# Reshaping a nanobody against a Pseudomonadota lysozyme

A lone glutamate stood out at this site on a Pseudomonadota lysozyme, the only acidic residue among several arginines. The binder was a nanobody, and both chains are numbered sequentially. The structures and binding effects below came from prediction rather than experiment, so treat them as informed guesses.

Target: MLPEKLLQLARRFEGLSLVPYICPAGVPTIGYGHTGRDVPAMGRIDRETAEAFLYIDMARAFVGAGKASPVLWTDEMKHAAIADFCFNLGVGRYRTSTLRRKGVDKGNWPRAAKELRRWVWGGGRRLPGLVRRREAEVALLLGNPAGGDSRSGGRQDG

Starting nanobody: QVQLQESGGGLVQAGGSLRLSCTASGRTFSRYSMGWFRQAPGKDREFVAAISWNGVTTDNAGSVKGRFTISRDNAKNTVYLQMNSLKPEDTAVYYCAAAYGRFYYSVEMWDYWGQGTQVTVSS

In silico complex, binder last:
């Protein structure tokens, strides 16, 4: 069963599109950022279908993050933060990143937060939407509650 | 930076029509999906309509389906909202927004916003 905070984060930042569209890279997309061969060429999906796609996509990202960084299985909120990163930007990018090597795999959560904040670029621009999403991931990663207070640096066991 | 300026708002009687325009300045308008949102007094900003960056895909909120049509003219860096059969409940400040690549229903994923234009529909 996936963490509710992961699903809430994904719904918040992907939003819901009940119709397909094609991004500039030529990828058909629908629902809460769902891509793949099951995206219809036209028409609409219902909300229940969008939620099912979200759960499956987030489950893949959650498992992919955990396989790449086994330490994440010991802290569900840090795992959720990295899973959202993997869903948004791809597990492949996570695997080869300094976020993984120098932050997450070392249990260095302040460094992981710093690394997350770097992933905010698209089309040669810093995108405000990505900045907001990375900060929400950082809040989960560091255990920050609503209200903005930071806890002490990263911990391996949460 | 993308700067957005809405125009075309005003006072109209119920059943009437208005056309809103939003002109973008800055680079690469053709890489941005465009949308319209609205905010009535005391309410949250809500999705009205969106059009994909390449113009192929549109969607409208259920409350305006069949009455509002979004379109874009990339040569003029402009997106339009044609509003027909207006109702008093359509009264709001209407905001144009731009999102790089794809459009979203979530306000938080839209990168740039206009200042808003008032639409008032009298009974």
């Amino acid at each position: 069963m996936l963490p509710e905070k992961l699903l809430q984060l994904a719904r918040r930042f992907e939003g819901l599109s009940l119709v397909p569209y094609i991004c500039p890279a030529g990828v058909p997309t629908i629902g809460y950022g769902h891509t793949g061969r099951d995206v219809p060429a036209m028409g609409r999906i219902d909300r229940e279908t969008a939620e099912a796609f979200l759960y499956i996509d987030m489950a893949r990202a959650f498992v992919g993050a955990g396989k790449a960084s086994p330490v994440l299985w010991t802290d569900e909120m840090k795992h959720a933060a990295i899973a959202d990163f993997c869903f948004n930007l791809g597990v492949g990018r996570y695997r080869t990143s300094t976020l993984r090597r120098k932050g997450v795999d070392k249990g260095n959560w302040p460094r992981a937060a710093k690394e997350l904040r770097r992933w905010v670029w698209g089309g040669g621009r810093r995108l405000p939407g990505l900045v907001r999403r990375r900060e929400a991931e950082v809040a989960l990663l560091l255990g920050n509650p609503a209200g903005g207070d930071s806890r002490s640096g990263g911990r391996q066991d949460g | 930076q993308v700067q957005l300026q809405e125009s075309g708002g005003g006072l109209v009687q119920a059943g009437g029509s208005l056309r809103l325009s939003c002109t973008a300045s800055g680079r690469t308008f053709s890489r941005y999906s465009m949308g319209w949102f609205r905010q009535a007094p005391g309410k949250d900003r809500e999705f009205v309509a969106a059009i994909s960056w390449n113009g192929v895909t549109t969607d409208n909120a259920g409350s305006v389906k069949g009455r509002f049509t979004i379109s874009r003219d990339n040569a003029k860096n402009t997106v339009y909202l044609q509003m027909n059969s207006l109702k008093p409940e359509d009264t709001a400040v209407y905001y144009c927004a731009a999102a790089y690549g794809r459009f979203y229903y979530s306000v938080e994923m839209w990168d740039y916003w206009g200042q808003g234009t008032q639409v008032t529909v009298s009974s």

Each mutant was built on, and compared with, the best design so far, called the reference. All mutations were in the nanobody.

## CDR3 against the target helices

Glycine in place of Arg27, together with leucine in place of Glu108, was predicted to improve binding greatly, and this mutant became the reference. The start had no reliable pose. Now Leu108 packed against target Arg12 and Phe13 and made a backbone hydrogen bond to target Arg132, while Gly27 only grazed target Arg125. The contacts pointed to the leucine, but the pairing left the credit uncertain.

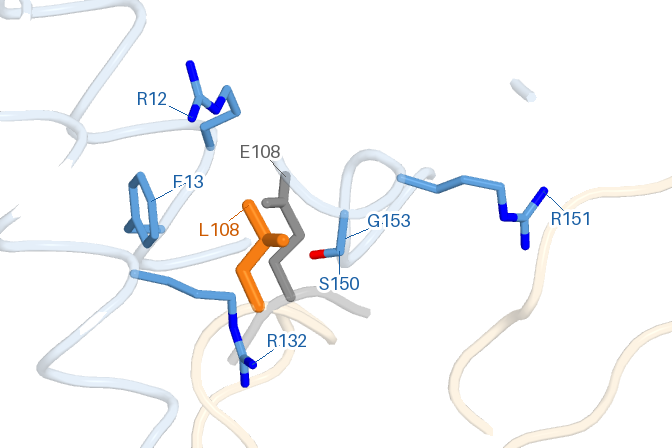
Leucine in place of Glu108 near target Arg12, Phe13 and Arg132, with the old side chain gray, the new one orange and target residues blue. These views use one predicted model apiece and draw its polar contacts as dashes; the text goes by what most predictions agree on, which may be fewer bonds.

Isoleucine in place of Thr57, with aspartate in place of Leu108, was predicted to be strongly deleterious. No credible pose remained. Thr57 had lain against target Tyr21 and Ile22, hydrogen-bonding to the latter's backbone. Losing its hydroxyl or putting a charge beside target Phe13 could each have been responsible.

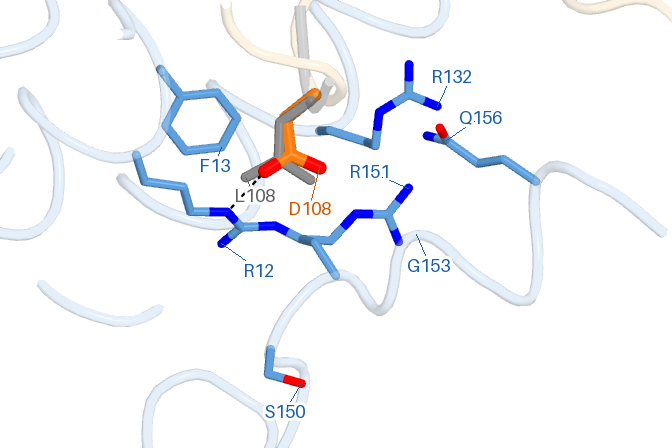
Aspartate in place of Leu108, near target Arg12, Phe13 and Arg132.

With tryptophan in place of Asp111, the predicted effect was sharply negative. The aspartate had packed against target Leu127 and Pro128 and hydrogen-bonded to the backbone of target Gly129. A bulky indole probably could not reproduce that fit, and the model found no dependable pose.

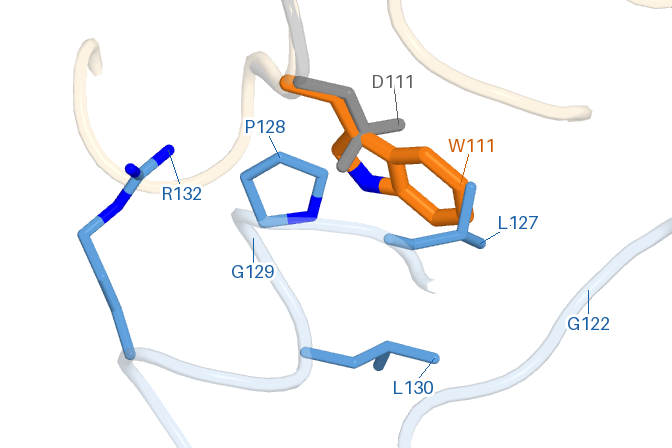
Tryptophan in place of Asp111, overlaid on the earlier pose beside target Leu127, Pro128 and Gly129.

## The target's Pro24 and active-site region

Methionine in place of Ser33 was predicted to be beneficial and was carried forward. Serine had hardly reached target Pro24, whereas the longer, nonpolar methionine rested against its ring. That apparently outweighed the loss of the binder's Thr57 contact with target Tyr21 and its hydrogen bond to target Ile22.

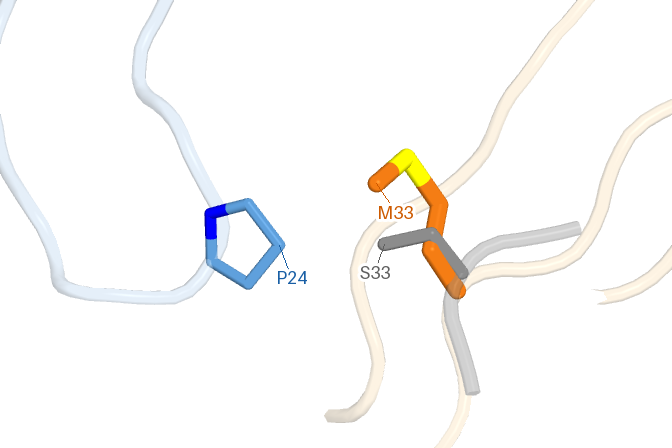
Methionine in place of Ser33, beside target Pro24.

Threonine in place of Arg102 was predicted to impair binding severely. The arginine had formed a salt bridge with target Glu14, the lone glutamate, and a hydrogen bond to the backbone of target Gly33. Threonine lacked both the reach and the charge, which may explain why the pose became uncertain.

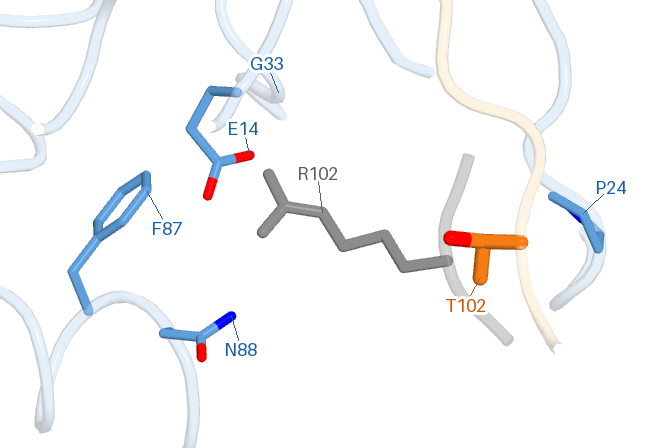
Threonine in place of Arg102, near target Glu14, Gly33 and Asn88.

Tyrosine in place of Arg102 also had a strongly negative predicted effect, again without a reliable pose. Restoring bulk was not enough, suggesting that this reference relied on arginine's charge or flexible reach.

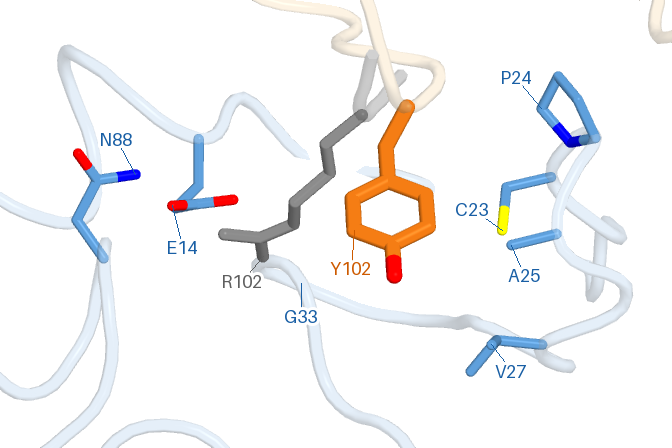
Tyrosine in place of Arg102, near target Glu14, Pro24 and Gly33.

## Along the CDR3 face

Serine in place of Tyr100 was predicted to be highly deleterious. The tyrosine had covered target Gly122, Gly123 and Leu127, but serine kept only the leucine contact. Glycines leave their backbone exposed, and a flat ring probably suited that surface.

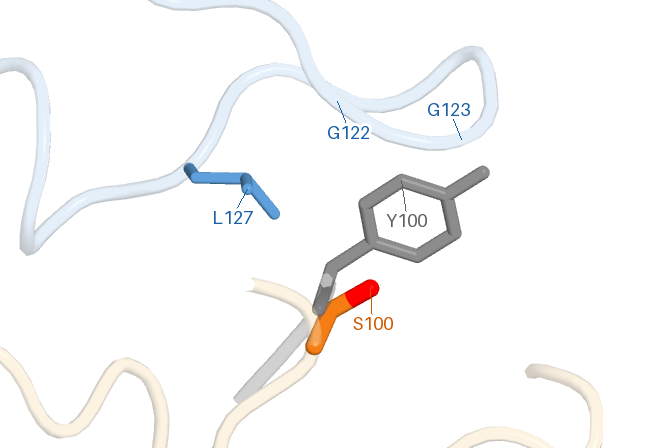
Serine in place of Tyr100, beside target Gly122, Gly123 and Leu127.

For asparagine in place of Leu108, the predicted effect was strongly negative, and no convincing pose emerged. Asparagine is uncharged and close to leucine in size, so this single mutation suggested that the patch at target Arg12 and Phe13 needed a hydrophobic partner.

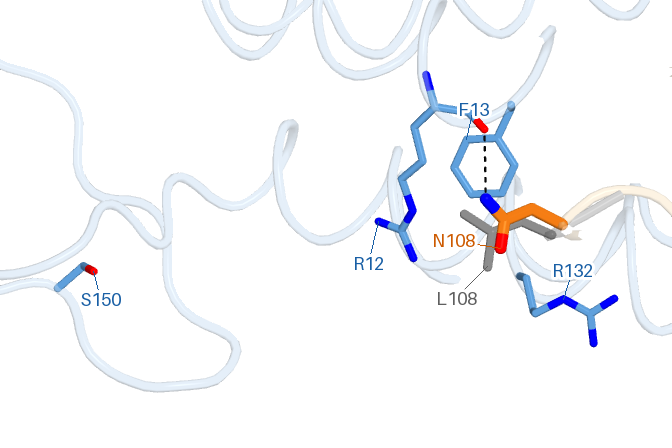
Asparagine in place of Leu108, near target Arg12, Phe13 and Arg132.

## CDR2 and the far end of CDR3

Valine in place of Asp59 was predicted to improve binding, giving a new reference. It traded a salt bridge with target Arg155 for packing against target Tyr21, Cys23 and Pro24. Covering this nonpolar patch was plausibly worth more than an ion pair near the target's tail.

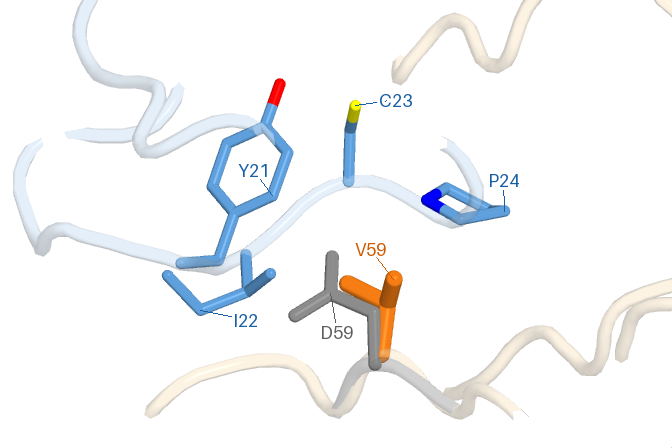
Valine in place of Asp59 beside target Tyr21, Cys23 and Pro24, with the old binder overlaid on the new pose.

Arginine in place of Tyr112 was predicted to impair binding badly. Tyrosine had rested on target Pro128, and the mutant had no trustworthy pose. Losing the ring and adding positive charge near target Arg125 and Arg126 may both have hurt.

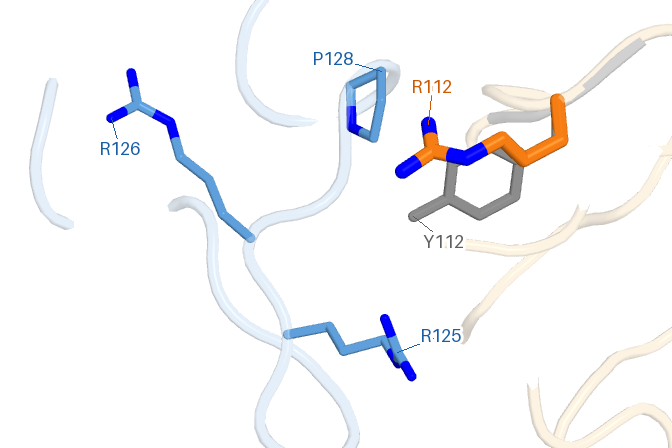
Arginine in place of Tyr112, overlaid on the earlier pose near target Arg125, Arg126 and Pro128.

Phenylalanine in place of Tyr112 was predicted to be neutral, so tyrosine stayed. The new ring kept the contact with target Pro128 and added one with target Arg125, while the binder's Tyr105 gained a hydrogen bond to target Ser17. The ring at 112 seemed to matter more than its hydroxyl.

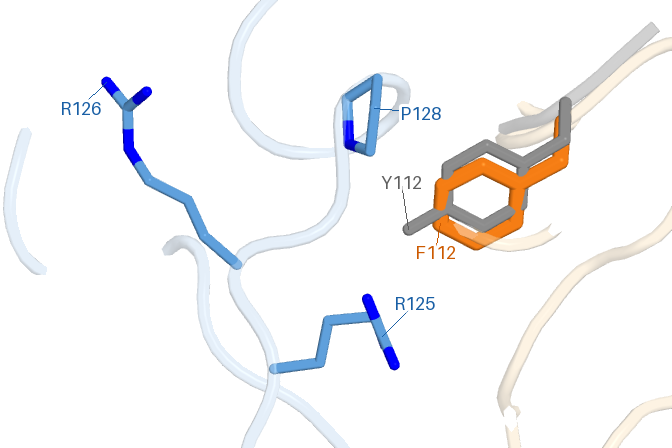
Phenylalanine in place of Tyr112, near target Arg125, Arg126 and Pro128.

## Around the target's Tyr21 strand

Aspartate in place of Val59, with glutamate in place of Leu108, was predicted to be strongly deleterious. The pose shifted and Asp59 found no stable partner. Glu108 kept the backbone hydrogen bond to target Arg132 but lost the packing on target Arg12 and Phe13. Two hydrophobic contacts thus disappeared together.

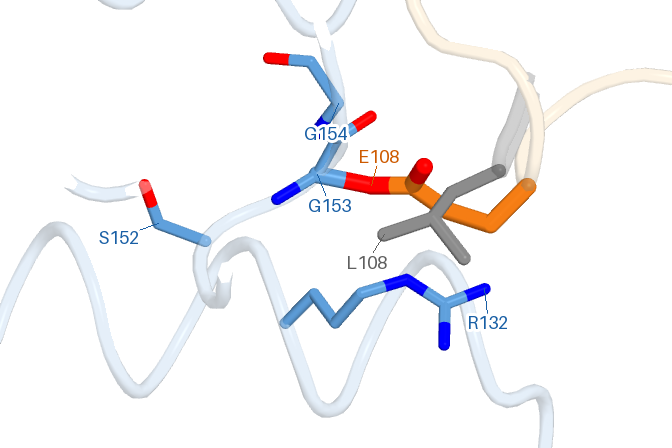
Glutamate in place of Leu108 near target Arg132 and Ser152, with the old binder overlaid on the new pose.

Arginine in place of Gly27, with aspartate in place of Val59, had a negative predicted effect. Arg27 made no lasting contact, and Asp59 merely brushed target Tyr21, although the binder's Thr57 gained packing on target Ile22. The drop was smaller than in the preceding mutant, consistent with Leu108 being especially valuable.

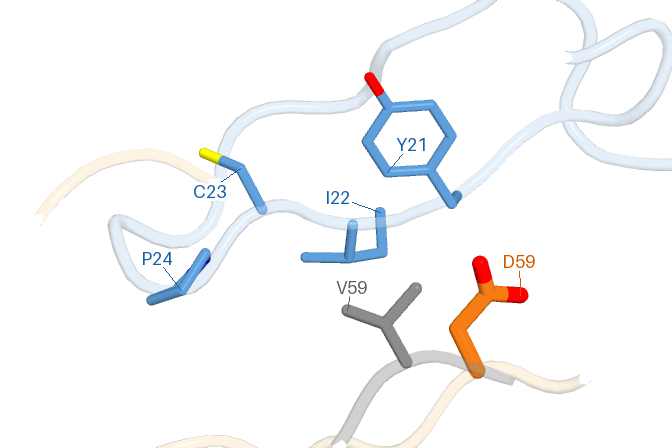
Aspartate in place of Val59, near target Tyr21, Cys23 and Pro24.

Arginine in place of Trp53, with threonine in place of Tyr105, was predicted to be beneficial, and both were kept. Neither residue at 53 touched the target consistently. Tyr105 had packed on target Gly15, Leu16, Ser17 and Tyr21 and shared a backbone hydrogen bond with target Glu14. Thr105 instead hydrogen-bonded to the backbone of target Leu16, and the binder's Tyr100 gained a hydrogen bond to the backbone of target Gly123. CDR3 may have settled better, but the contacts did not clearly explain the gain or assign it to either mutation.

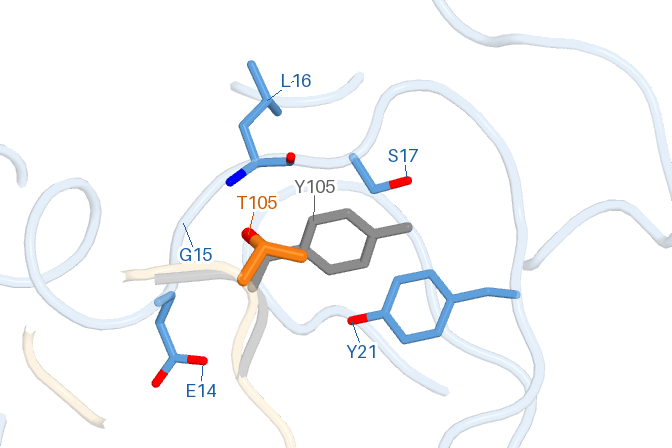
Threonine in place of Tyr105, near target Glu14, Leu16 and Tyr21.

Glutamate in place of Thr57, with isoleucine in place of Arg102, was predicted to impair binding. Both residues at 57 packed on target Pro24, and the binder's Val59 gained contacts with target Cys23 and Pro24. In this reference Arg102 no longer formed its salt bridge and only skimmed target Phe87 and Asn88, while isoleucine made no stable contact. These small changes left the cause unclear.

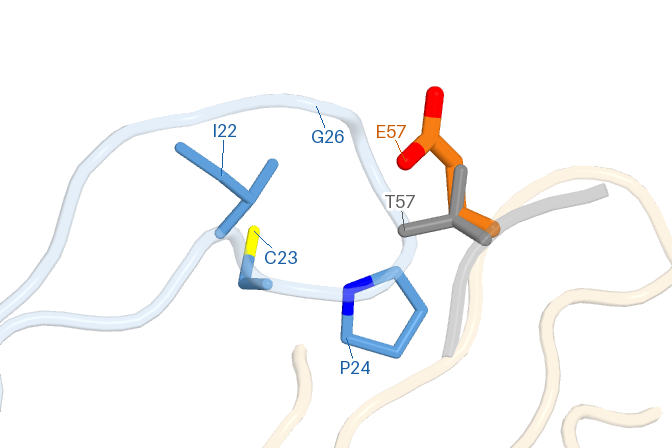
Glutamate in place of Thr57, near target Ile22, Cys23 and Pro24.

## What the target wants from a binder

The best design carried Gly27, Met33, Arg53, Val59, Thr105 and Leu108. It had a confidently modelled interface and was predicted to bind far better than the start.

Final nanobody: QVQLQESGGGLVQAGGSLRLSCTASGGTFSRYMMGWFRQAPGKDREFVAAISRNGVTTVNAGSVKGRFTISRDNAKNTVYLQMNSLKPEDTAVYYCAAAYGRFYTSVLMWDYWGQGTQVTVSS

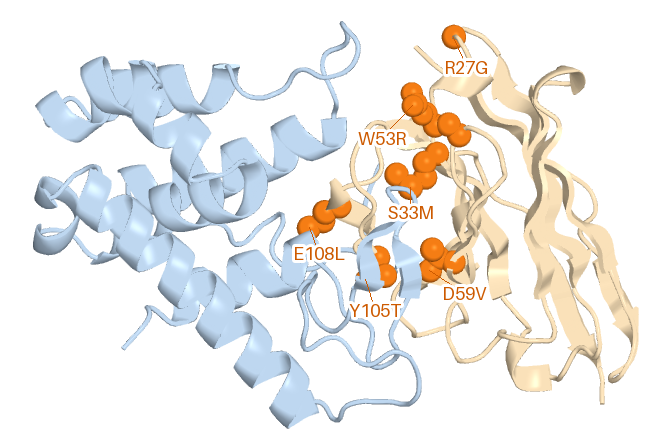
The final complex, with the target pale blue, the binder pale orange and side chains that differ from the start as orange spheres.

The predictions favored an interface carried mainly by CDR3. That meant leucine at 108 against target Arg12 and Phe13, tyrosine at 100 over target Gly122 and Gly123, compact aspartate at 111 by the backbone of target Gly129, and an aromatic ring at 112 on target Pro128. Arginine was preferred at 102, although its salt bridge did not persist.

Beyond CDR3, the predictions favored nonpolar side chains, with Met33 on target Pro24 and Val59 on target Tyr21. Gly27, Arg53 and Thr105 were supported only in combination with other mutations.

The choices to avoid were polar or acidic residues at 108, aspartate at 59, a small side chain at 100, a bulky one at 111 and arginine at 112. Despite the target's many arginines, the predictions favored covering its nonpolar patches over placing acids at 59 or 108.